Mutating a minibinder against a STAS/SEC14 domain-containing protein

The target is a STAS/SEC14 domain-containing protein from Pseudanabaena.

Target sequence: MLKVLTDLPDRVLAVSAVGKITADDYEKVLIPMVEEKLIKYDKVSILYHIGDEFSEFSMMALWDDTKFGLAHLPQWDKIAVVTNVDWLRGMIWAFKWVIPSKFKLFPNTDLELAKQWISSDRDDA

Starting binder sequence: SKAWLKNLSEKELRKVYKLAAKFAKYIMNGGEDEFDFDDDEEETEQMRKLKSGAAFIFHLLYL

All structures and binding outcomes here come from computational prediction, with nothing measured.

1. Q: What does G53L, in the binder's third helix, do to the starting design?

A: Computed binding goes down. G53 only grazes target W87 and M91, and with leucine the model finds no reliable placement for the binder. Glycine has no side chain and lets a helix lie close to its partner, so leucine may simply lack room. The starting design stays the baseline.

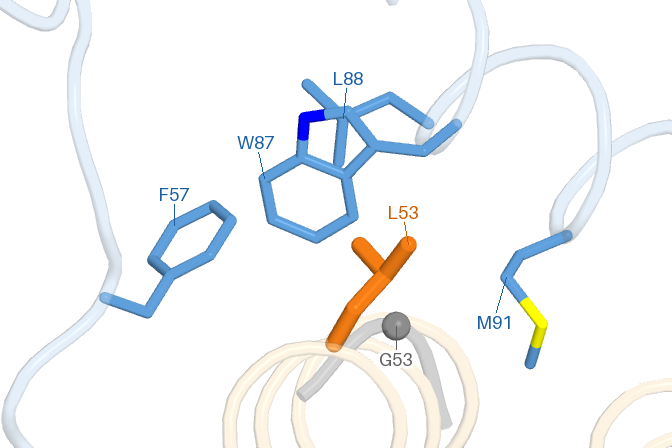
G53L with target F57, W87, L88 and M91, showing the old side chain in gray, the new one in orange and target residues in blue. Each close-up shows one of several predicted models, with close polar atoms joined by dashes; the discussion ignores those that don't recur across predictions.

2. Q: How does F56L, in the same helix, fare?

A: The variant is a poorer predicted binder. F56 rests against target Y48, I50, F57 and L88, while the L56 complex is too uncertain to read. Leucine keeps the hydrophobic character, but it probably cannot fill this site as the larger, flat ring does.

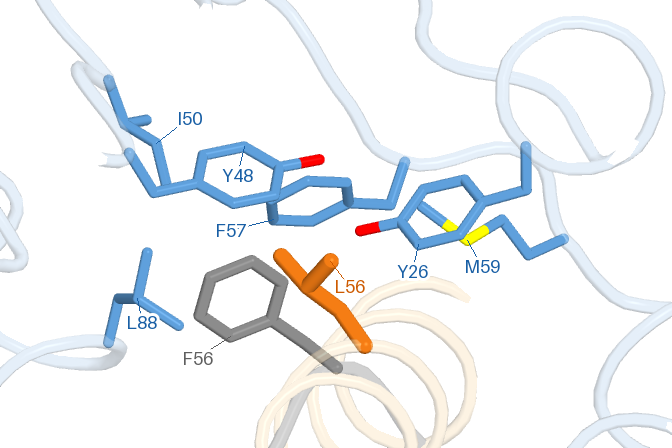
F56L with target Y26, Y48, I50, F57, M59 and L88.

3. Q: What follows from W4K in the binder's first helix?

A: Predicted binding is weaker. W4 lies against target D86, W87 and M91, and the lysine variant has no dependable bound position. A lysine could in principle pair with D86, but that prospect seems not to make up for losing the broad surface of tryptophan.

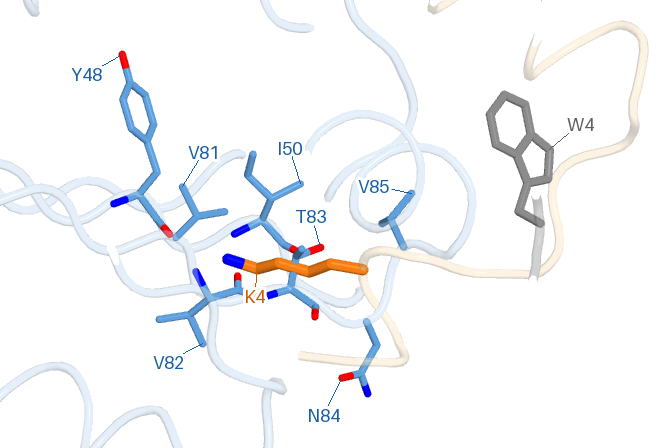
W4K, laid onto the earlier design's pose, with target Y48, I50, V81, V82, T83, N84 and V85.

4. Q: What about the neighboring mutation L5R?

A: It scores below the baseline. L5 sits on target G90, W93 and A94, a nonpolar stretch of helix, and with arginine the model cannot settle on a complex. These side chains offer no partner for a positive charge, which may explain the loss.

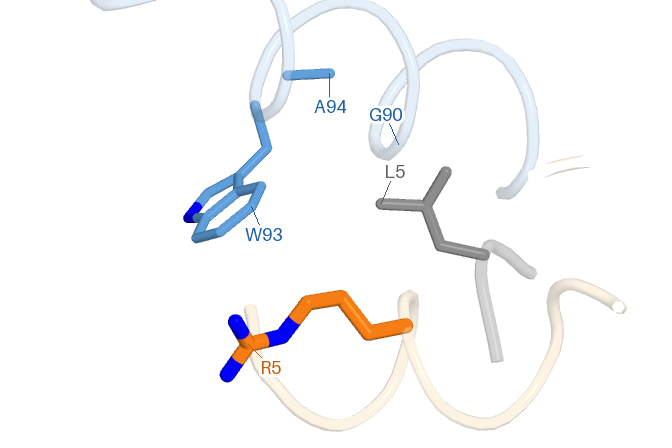
L5R with target G90, W93 and A94.

5. Q: What happens with A21E in the binder's second helix?

A: Computed binding goes up. Alanine and glutamate both merely brush target W97, so the local contacts do not explain the gain. Elsewhere, binder F56 picks up a contact with target M59, possibly through a small shift in how the binder sits. A21E joins the baseline.

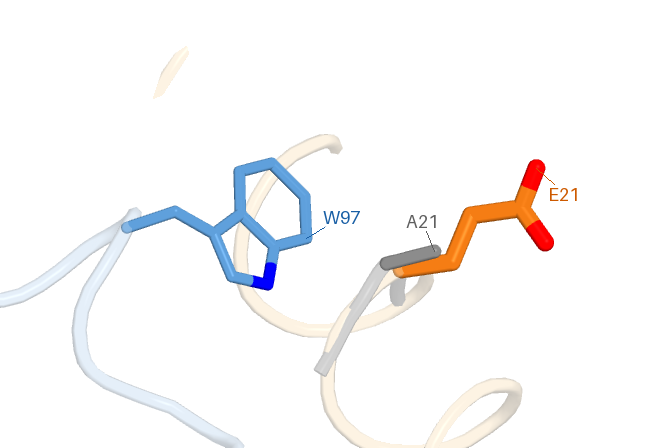
A21E with target W97.

6. Q: How does V16F, also in the second helix, compare?

A: This variant is far less likely to bind, by the model. V16 nestles against target M91, whereas phenylalanine leaves the binder without a convincing placement. Both residues are hydrophobic, so size is the likely problem: a space that suits valine may not admit a ring.

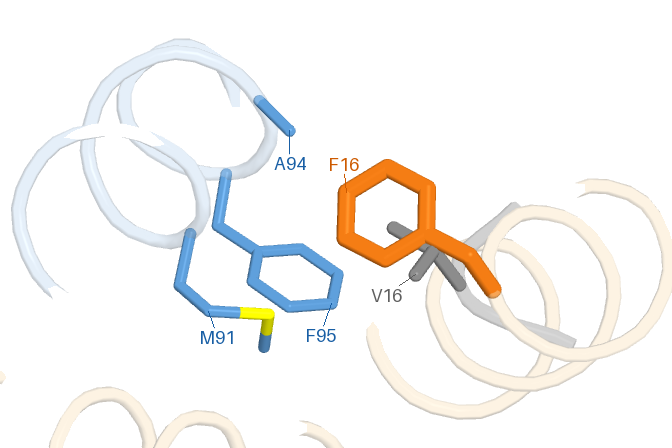
V16F with target M91, A94 and F95.

7. Q: What is the effect of F56Y in the third helix?

A: Predicted binding is weaker. In the current baseline, F56 is surrounded by target Y48, F57, M59, V81 and L88, and the tyrosine variant yields no trustworthy complex. Its added hydroxyl may be crowded, or buried without a hydrogen-bond partner. Taken with F56L, this suggests that the site is selective for phenylalanine's shape and nonpolar character.

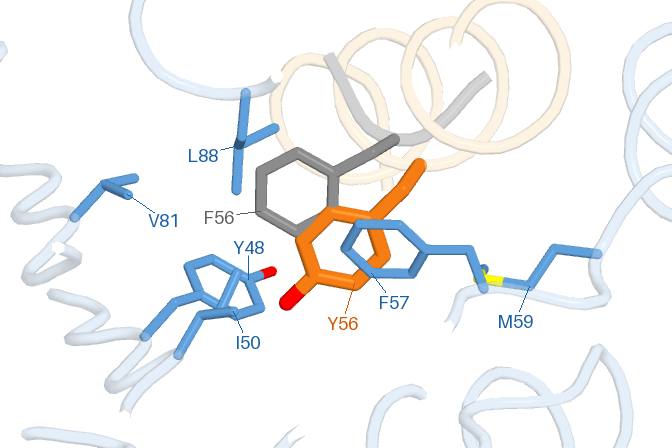
F56Y with target Y48, I50, F57, M59, V81 and L88.

8. Q: What does E34Q do in the loop between the binder's second and third helices?

A: It scores about level with the baseline. E34 has no consistent target contact at this stage, and Q34 only skims target K67. The contact between binder F56 and target M59 disappears with little apparent cost. The negative charge at position 34 seems to matter little, and the baseline keeps E34.

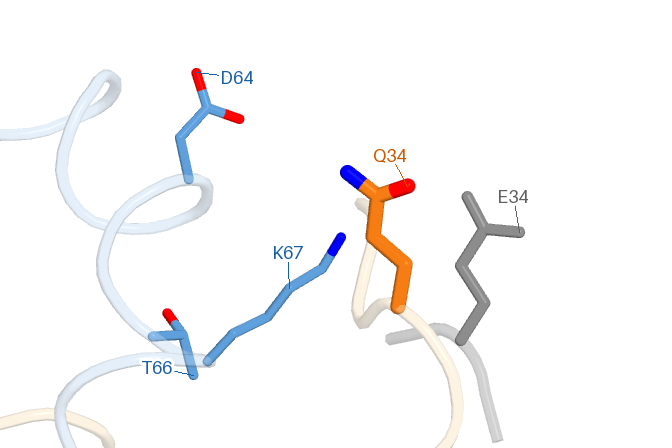
E34Q with target D64, T66 and K67.

9. Q: How does Y62V, in the binder's C-terminal tail, turn out?

A: The variant is a better predicted binder. Y62 makes no lasting contact in the baseline, while V62 settles against target L73. Binder S52 also gains a contact with target W87, and binder F56 regains one with target I50. A compact nonpolar side chain may fit beside L73 more easily and let the adjoining helix seat more closely. Y62V is carried forward with A21E.

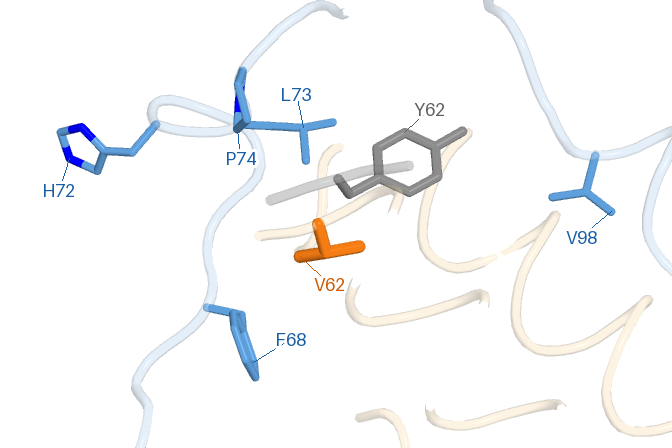
Y62V with target F68, H72, L73, P74 and V98.

10. Q: What comes of I57H in the third helix?

A: Computed binding drops sharply. I57 fits among target M91, I92 and F95, all hydrophobic, and no reliable complex emerges with histidine. Its polar ring has a different shape and needs hydrogen-bond partners, which this greasy patch is unlikely to supply.

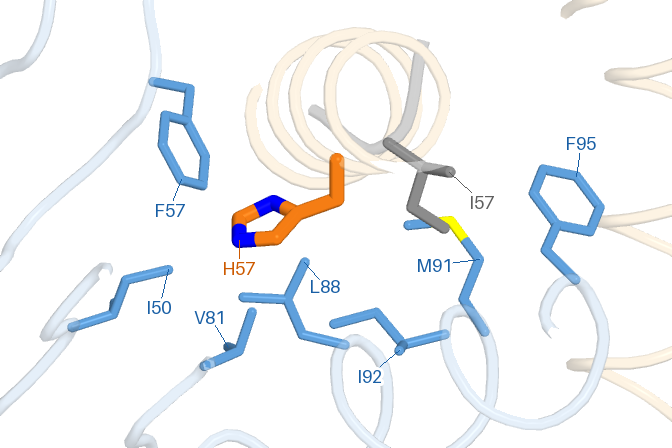
I57H with target I50, F57, V81, L88, M91, I92 and F95.

11. Q: What about F35R in the binder's long loop?

A: Predicted binding is much weaker. F35 leans on target W63 in the baseline, and with arginine the binder's position becomes uncertain. Arginine can stack on tryptophan, but here it apparently cannot replace a nonpolar ring. Even a loop residue can be important to the modelled interface.

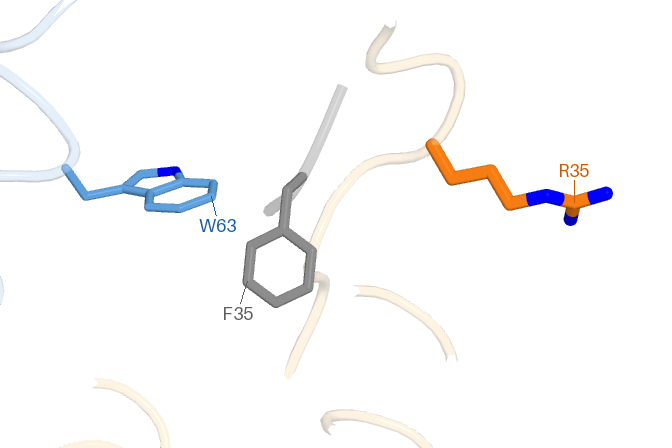
F35R, laid onto the earlier design's pose, with target W63.

12. Q: What is the result of V62M in the tail?

A: Computed binding is essentially unchanged. V62 rests on target L73, which M62 only just reaches. Since the looser contact costs little, the earlier gain may owe as much to removing tyrosine as to touching L73. Valine stays in the baseline.

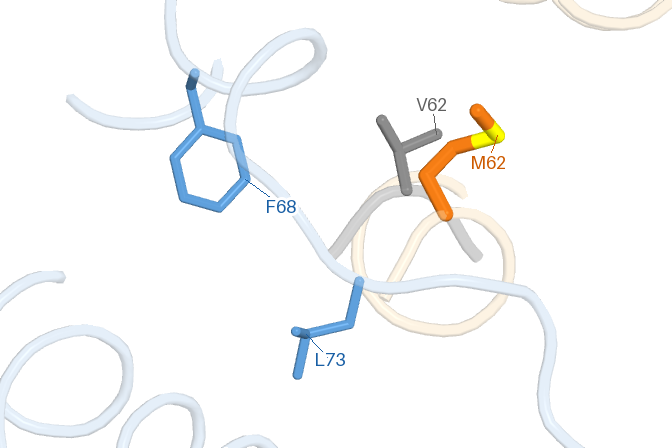
V62M with target F68 and L73.

13. Q: How does W4F in the first helix fare?

A: It scores far below the baseline. F4 meets the same target residues as W4, namely D86, W87 and M91, although binder S52 loses its contact with target W87. These contacts alone do not account for so large a drop. With lysine also scoring lower, a reasonable inference is that this position benefits from the full breadth of tryptophan's double ring.

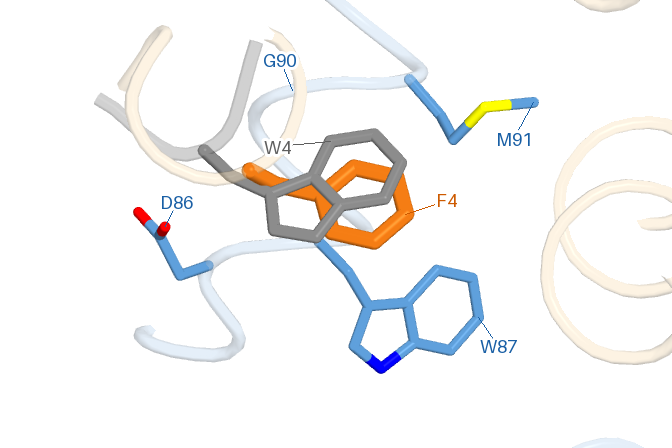
W4F with target D86, W87, G90 and M91.

14. Q: What does F58A do in the third helix?

A: The variant is a much poorer predicted binder. F58 lies against target W63 and F68, and the alanine version has no well-defined bound arrangement. Alanine suits a helix, but its methyl group probably leaves a gap where the aromatic rings meet.

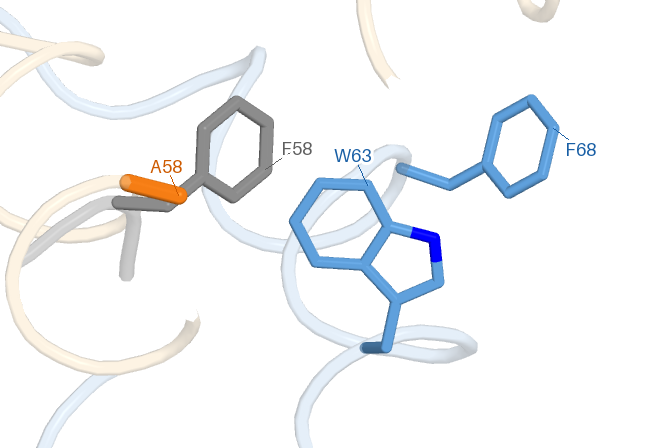
F58A with target W63 and F68.

15. Q: What happens with F23M in the second helix?

A: Predicted binding is much stronger. F23 and M23 both sit against target F95 and V98, so no new partner explains the gain. Methionine is still hydrophobic but is slimmer and more flexible, and it may follow this surface better than a rigid ring. F23M enters the baseline.

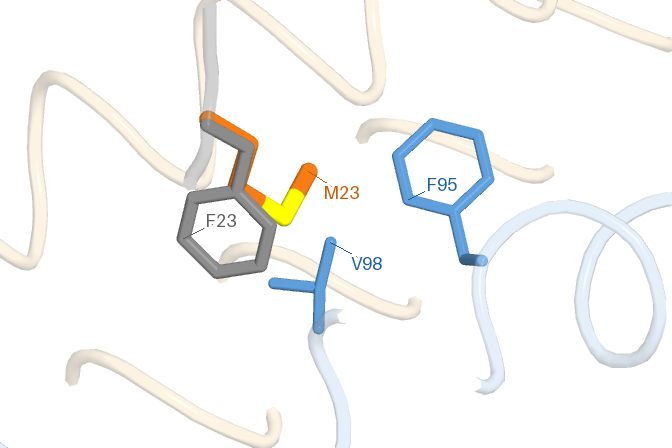
F23M with target F95 and V98.

16. Q: How does D36H in the long loop compare?

A: By the model, it is about as likely to bind as the baseline. Aspartate and histidine each make only glancing contact with target W63. Unlike its neighbor F35, this position appears to contribute little, and D36 is retained.

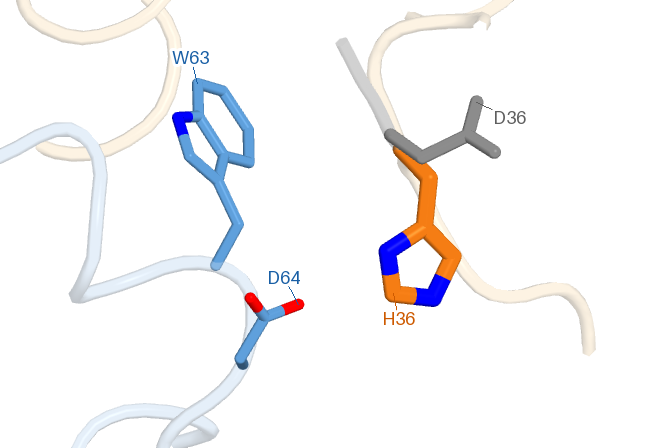
D36H with target W63 and D64.

The best design overall carries A21E, F23M and Y62V. It is a far better predicted binder than the starting design, and its interface is modelled with confidence.

Final binder sequence: SKAWLKNLSEKELRKVYKLAEKMAKYIMNGGEDEFDFDDDEEETEQMRKLKSGAAFIFHLLVL

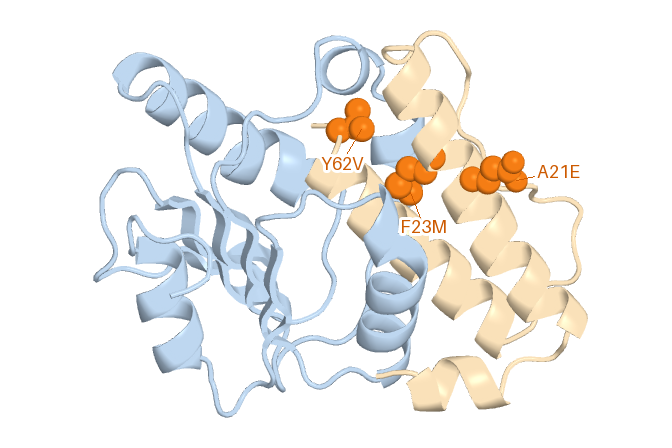
The whole final complex, with the target in pale blue, the binder in pale orange and the side chains that differ from the start as orange spheres.

For this target, the predictions favor a broad hydrophobic interface with closely matched side-chain shapes. In the binder's third helix, they prefer phenylalanine at 56 against target Y48, I50, F57, M59, V81 and L88, and isoleucine at 57 against target M91, I92, F95 and I99. Binder F58 and F35 supply aromatic rings for target W63. Binder H59, L60, L61 and L63 extend the modelled interface, with L60 hydrogen-bonding through backbone to target W76, but these positions remain untested.

Along the target surface from D86 to V98, the model favors tryptophan at binder position 4, leucine at 5, a compact valine at 16, flexible methionine at 23 and glycine at 53. Glutamate at 21 helps for unclear reasons. At 62, near target L73, valine and methionine do about equally well, and valine scores above tyrosine. Loop positions 34 and 36 tolerate the polar replacements tried.

The predictions argue against charged or polar replacements at binder positions 4, 5, 35, 56 and 57, added bulk at 16 and 53, and smaller side chains at 4, 56 and 58. Even a swap that looks conservative, such as W4F or F56Y, can weaken computed binding.